The binder covered a mostly β-stranded surface of its target, an OB-fold domain-containing protein from Solirubrobacterales. Hydrophobic side chains lay at the centre of this surface, with arginines around its margins.

Target sequence: MEPSPAAVVAEHAAHGRLAFQRDREGRAVWPPRVGGFTWAVSAGRGAVYASTTARPRGEEPYDVSLIDLDEGFRIMSRVVGAPVAIGTRVRAVWQDGLVLFEADPDRSAEVAGPSPR

Starting binder sequence: MDEELEREILKAIQEAVKRRRSELLDEEALERLARFFADQFGVDFASVKPMVDIIYEAYANGLDPDYLSFEFQPDPSRRLQ

Computed backbone of the complex, before any changes:
Amino acid sequence: MEPSPAAVVAEHAAHGRLAFQRDREGRAVWPPRVGGFTWAVSAGRGAVYASTTARPRGEEPYDVSLIDLDEGFRIMSRVVGAPVAIGTRVRAVWQDGLVLFEADPDRSAEVAGPSPR
Amino acid sequence: MDEELEREILKAIQEAVKRRRSELLDEEALERLARFFADQFGVDFASVKPMVDIIYEAYANGLDPDYLSFEFQPDPSRRLQ
């Protein structure tokens, strides 16, 4: 008996793990789905692909970020201590069973700076 | 890109995504949209594509555009210049 993809993700999240899937060619699959994919756990390291601040009327602004995980999939999340620049290296942290990200100890954030040639 | 230009681009993208209403914008459509705005505002495609992607993803995740305004993440090197 196999739990649903959502249940697998939730169970891993409860233990501080970010589960994702790979297809038969090894490419990362997100969001997880039924259909012959294999499960894997992300190391939780990646880089900010895009980041913006949402400003709902009458509420505190909050970060909305797209994170490219090193395994090759992209998720929407929130970076603790935002705003951060595109390309900032980040790692997963967990709050109340939800994955968030924080700046990884300085690897120079070189991707976010001027094009380093 | 300067802060004022970024705001104009973000606003234009938000309006375009709102008008399309299709939740079936595939990668090709997002690339076409990004190229359109890059050409319109005279900026690099690589600068615009992330703006398009994140605004679309925010919509796809249920954020209501009528009550939100997005502010593109400042480039620290440009922000701190």

The binder's third helix rested on target Tyr49, Val64, Leu66 and Met76, with binder Ile54 at its centre. The following loop ran along target Thr52 to Arg57, where binder Ser69 and Glu71 made backbone hydrogen bonds. All structures and binding outcomes described here were computed, and none was measured.

## Trial 1

Lys49Phe + Asp53Leu + Glu71His gave a far poorer predicted binder than the starting design. Binder Leu53 still lay against target Tyr49 but lacked the aspartate's hydrogen bond to it and salt bridge to target Arg74. His71 gave up the backbone bonds and the salt bridge to target Arg55, while Phe49 added little. The binder shifted, and no single swap could be blamed.

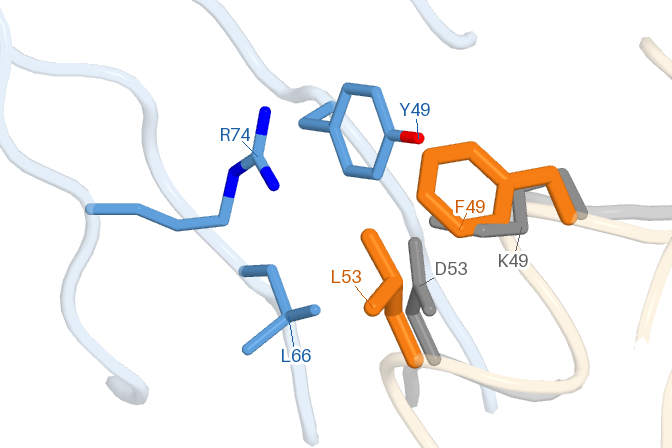
Asp53Leu and Lys49Phe near target Tyr49, Leu66 and Arg74, with old side chains gray, new ones orange and target residues blue. These views use one predicted model apiece and draw its polar contacts as dashes; some don't hold up in repeat predictions, and the text doesn't count them.

## Trial 2

With Glu57Val, predicted affinity increased, and this design became the current lead. Both side chains contacted target Leu66 and Met76, but valine probably suited this hydrophobic patch better than a charged carboxylate. The binder also repositioned, with its Tyr67 now pairing with the backbone of target Arg55 and its Ser69 with Thr52 and Thr53.

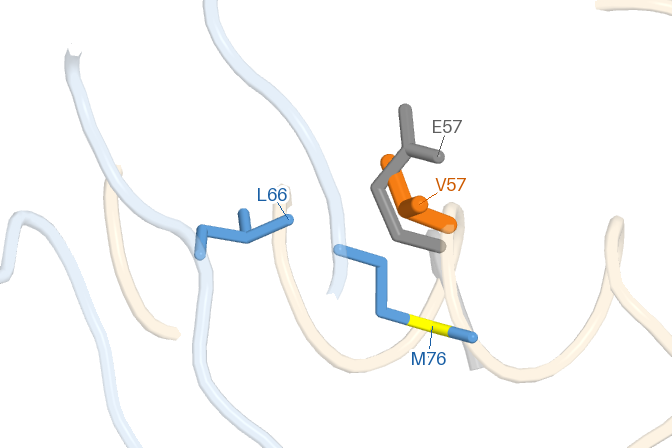
Glu57Val beside target Leu66 and Met76.

## Trial 3

Asp53Ser + Tyr67Phe + Leu68Thr ranked worse than the current lead. Binder Ser53 lost the polar links to target Tyr49 and Arg74. Phe67 left target Arg55 for Thr52, Ala54 and Val64, while Thr68 bonded to target Thr53 and Arg55. Binder Phe70 lost its contact with target Thr52, and this rearrangement of the loop may have cost more than it returned.

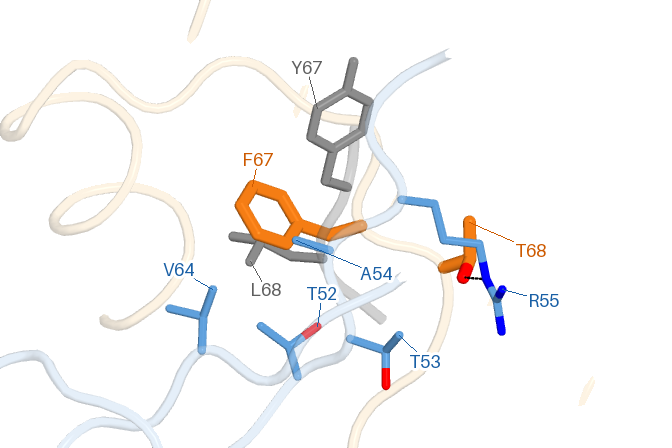
Tyr67Phe and Leu68Thr near target Thr52 to Arg55 and Val64, with the old binder superimposed on the new pose.

## Trial 4

Predicted affinity fell sharply with Pro50Leu + Leu68Gln + Glu71Asp. Binder Leu50 reached target Ala50 as well as Tyr49, but Gln68 lost the leucine's contact with target Ala54. As the binder moved, Asp71 took over the backbone bonds to target Thr52 and Thr53 from Ser69, and Tyr67 lost its pairing with target Arg55, suggesting that the loop had slipped out of register.

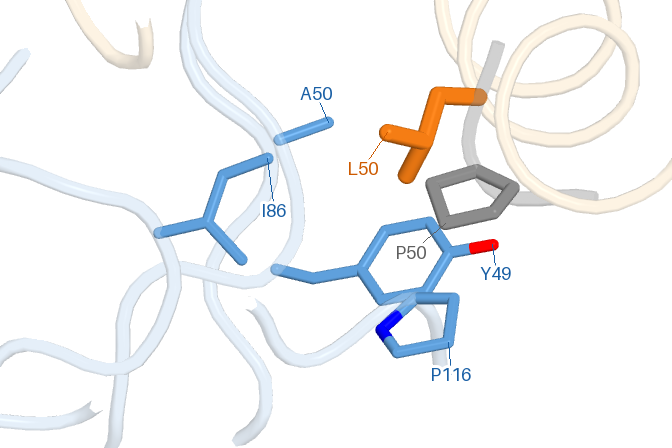
Pro50Leu near target Tyr49, Ala50, Ile86 and Pro116.

## Trial 5

Val57Gln was predicted to destabilize the complex. The glutamine still met target Leu66 but no longer Met76. Since both glutamate and uncharged glutamine fared worse than valine, this site appeared to favor a compact nonpolar side chain.

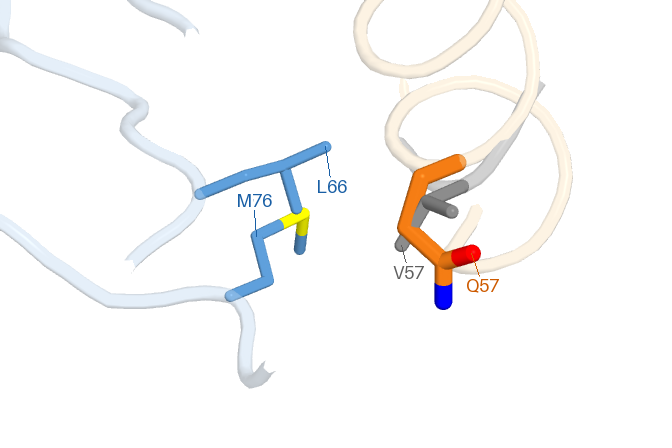
Val57Gln beside target Leu66 and Met76.

## Trial 6

Leu68Gly ranked far worse. The leucine had rested on target Ala54, whereas glycine made no lasting contact. The binder shifted, and its Tyr67 and Ser69 lost backbone bonds to target Arg55 and Thr52, respectively. The leucine probably helped hold the loop in place, and glycine's flexibility may have compounded its loss.

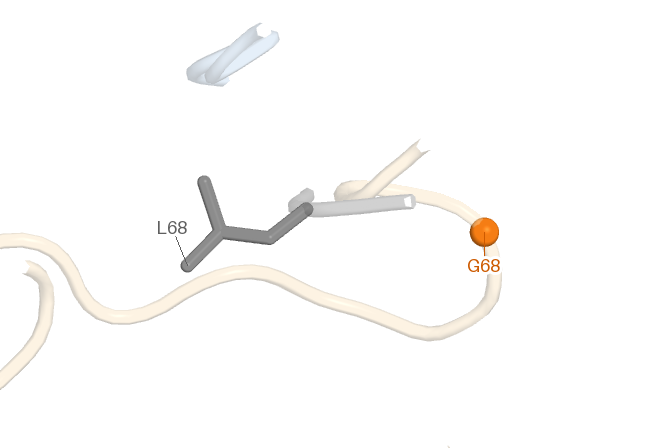
Leu68Gly, with the old binder superimposed on the new pose and no target residue near enough to draw.

## Trial 7

Ile54Ala + Tyr67Lys + Glu71Val produced a much poorer predicted binder, which could not be placed reliably on the target. Binder Ile54 had nestled among target Ala50, Thr52 and Val64 to Leu66, a space alanine would presumably leave unfilled. Lys67 and Val71 also made the loop more positive where it had faced target Arg55. Either effect could have contributed.

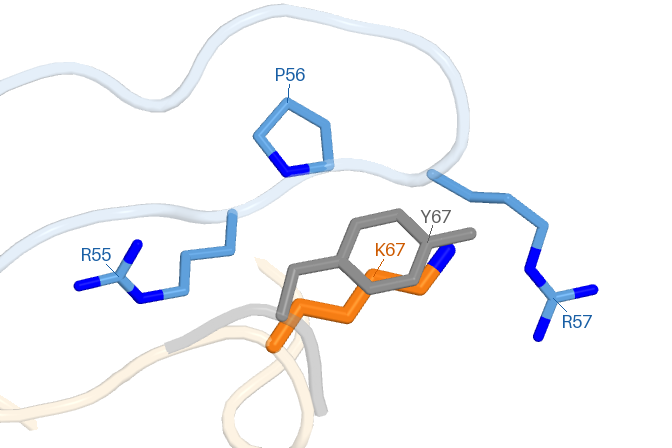
Tyr67Lys near target Arg55, Pro56 and Arg57.

## Trial 8

Predicted affinity rose with Asp53Ser + Tyr67Glu + Arg78Lys, and all three swaps entered the current lead. Binder Glu67 kept the backbone pairing with target Arg55 and contact with Pro56. It formed no salt bridge, although its charge may have suited the nearby arginines. Ser53 gave up the bonds to target Tyr49 and Arg74, and position 78 stayed off the interface. Elsewhere, binder Lys49 gained packing and a hydrogen bond with target Arg117, while Glu71 lost its salt bridge. The gain could not be assigned to one swap.

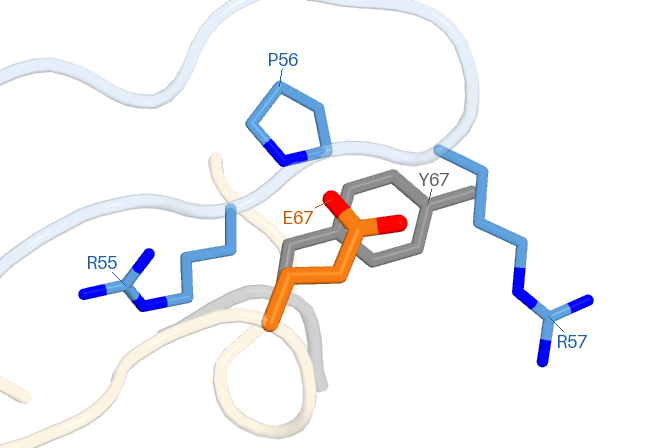
Tyr67Glu near target Arg55, Pro56 and Arg57.

## Trial 9

Glu71Val left predicted affinity essentially unchanged and was not kept. By this stage binder Glu71 only grazed target Pro83, and valine made no persistent contact, so there was apparently little to lose.

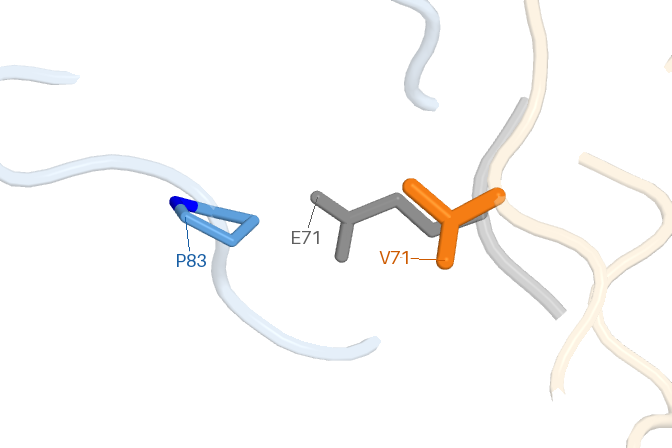
Glu71Val near target Pro83.

## Trial 10

Glu31Gln + Lys49Trp + Phe70Leu was predicted to destabilize the complex strongly. Binder Trp49 merely brushed target Tyr49, forfeiting the lysine's packing and hydrogen bond to the backbone of target Arg117. Gln31 lost a marginal contact with that arginine, and Leu70 still lay on target Thr52. The change at position 49 was the most visible, but was not isolated.

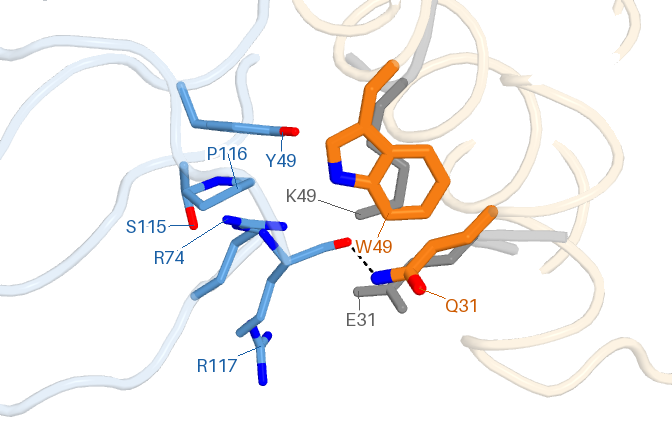
Lys49Trp and Glu31Gln near target Tyr49, Arg74 and Ser115 to Arg117.

## Trial 11

Glu27Ser + Ala58Tyr + Glu67Thr ranked far below the current lead. Binder Ser27 lost the salt bridge to target Arg74, and Lys49 no longer bonded to target Arg117. Thr67 preserved the glutamate's contacts, while Tyr58 added packing on target Val64 and Met76. Removing acidic groups from beside a basic surface may have outweighed that addition.

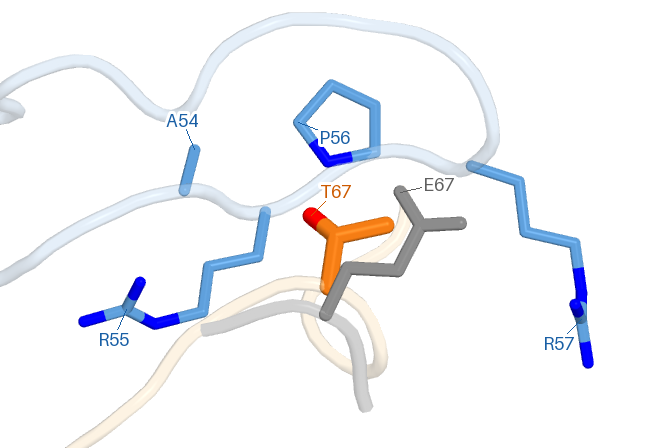
Glu67Thr near target Ala54 to Arg57.

## Trial 12

Predicted affinity decreased with Ala46Gly + Lys49Arg + Glu67Tyr. Binder Arg49 lay against target Arg117 without the lysine's hydrogen bond, and Tyr67 retained the backbone pairing with target Arg55 but no negative charge. Position 46 stayed clear of the target, although glycine may have weakened the helix.

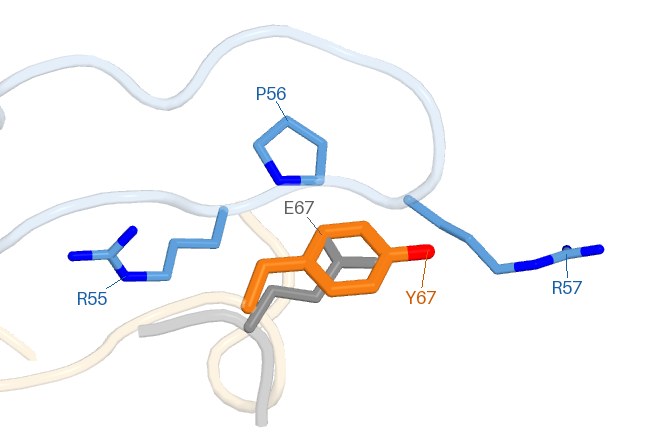
Glu67Tyr near target Arg55, Pro56 and Arg57.

## Trial 13

Ala46Tyr + Lys49Glu + Val57Ile made a far poorer predicted binder. Binder Glu49 traded target Arg117 for packing and a hydrogen bond with target Tyr49, and Tyr46 found no partner. Ile57, though nonpolar, kept target Leu66 but lost Met76, hinting that shape mattered there too.

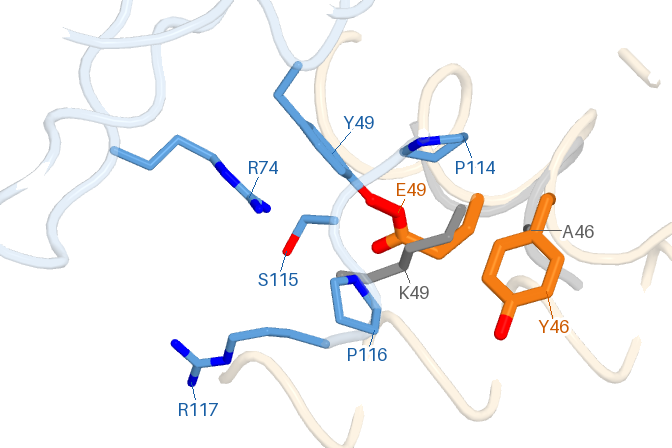
Lys49Glu and Ala46Tyr near target Tyr49, Arg74 and Pro114 to Arg117.

## Trial 14

Ser53Asp + Ser69Glu + Glu71Val ranked worse. Binder Asp53 regained its bonds to target Tyr49 and Arg74, and Glu69 formed a salt bridge with target Arg55, while Val71 made no lasting contact. Binder Lys49, however, let go of target Arg117, a loss that the added polar bonds seemingly did not offset.

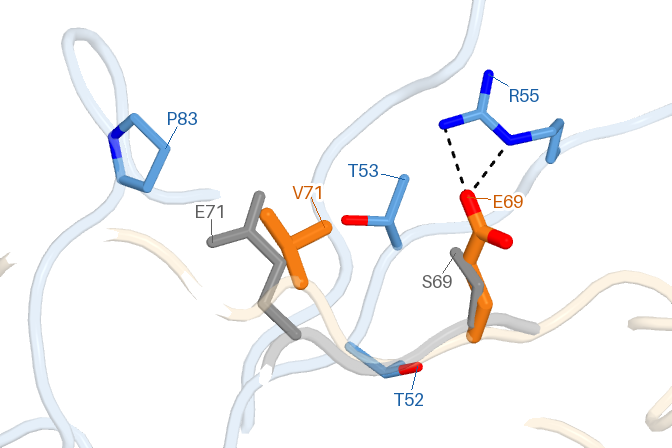
Ser69Glu and Glu71Val near target Thr52, Thr53, Arg55 and Pro83.

## Trial 15

With Ile54Phe + Leu63Glu + Glu67Arg, predicted affinity fell steeply. Binder Phe54 extended the isoleucine's contacts to target Met76, but the binder moved, its Pro50 leaving target Tyr49 and its Asn61 leaving Met76. The ring may have been too bulky. Glu63 made only a glancing contact, and Arg67 lost target Pro56 while bringing positive charge near target Arg55.

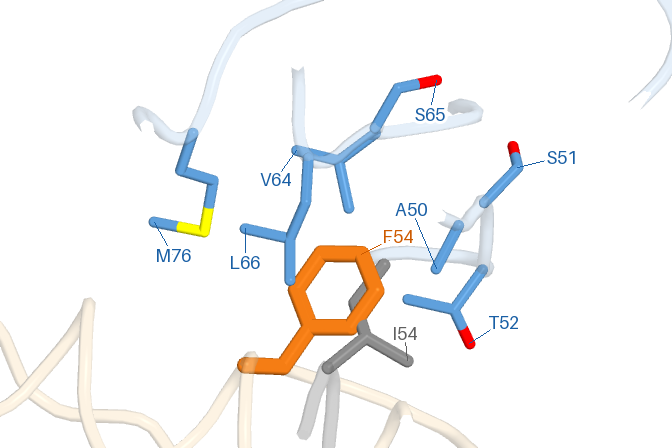
Ile54Phe among target Ala50 to Thr52, Val64 to Leu66 and Met76.

## Trial 16

Ser69Glu ranked about level with the current lead and was not adopted. The backbone bonds to target Thr52 and Thr53 persisted, and a salt bridge replaced the hydrogen bond to target Arg55 with no evident benefit. As Glu71Val had also been neutral alone, Ser53Asp was the likeliest cause of the decline in trial 14, although a combined effect remained possible.

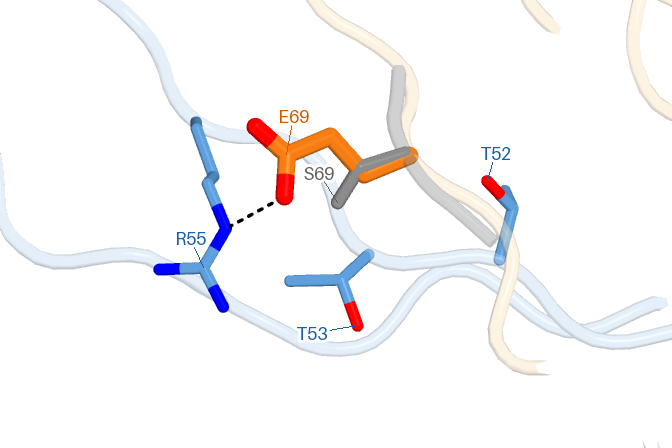
Ser69Glu near target Thr52, Thr53 and Arg55.

## What the predictions favored

The best design came from trial 8 and carried Asp53Ser + Glu57Val + Tyr67Glu + Arg78Lys. It was a far better predicted binder than the starting design, with a confidently modelled interface.

Final binder sequence: MDEELEREILKAIQEAVKRRRSELLDEEALERLARFFADQFGVDFASVKPMVSIIYVAYANGLDPDELSFEFQPDPSKRLQ

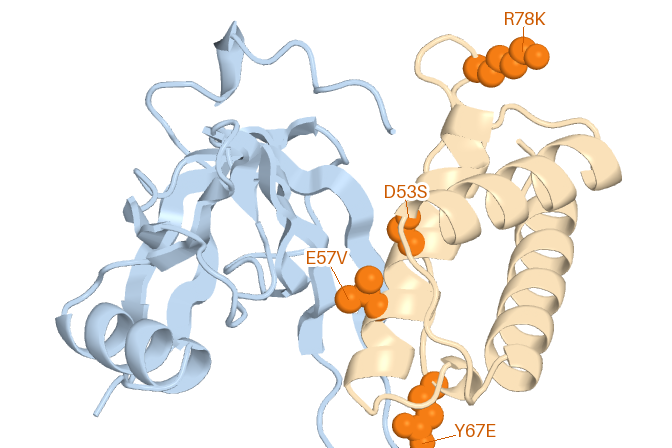
The final complex, with the target pale blue, the binder pale orange and side chains that differ from the start as orange spheres.

The predictions favored a helix with compact hydrophobic side chains: binder Ile54 against target Thr52, Val64 and Leu66, and Val57 against target Leu66 and Met76. The loop was best kept in register, with the backbones of binder positions 67 and 69 paired with target Arg55, Thr52 and Thr53, and with Leu68 and Phe70 resting on target Ala54 and Thr52. Position 69 accepted serine or glutamate, and position 71 glutamate or valine.

Combined swaps gave weaker support to binder Lys49 reaching target Arg117, Glu27 pairing with target Arg74, a small serine at 53 and an acidic residue at 67. The clearest choices to avoid were a polar side chain at binder position 57 and glycine at 68. Resizing Ile54 and placing positive charge at 67 also accompanied large predicted losses, although neither was tested alone.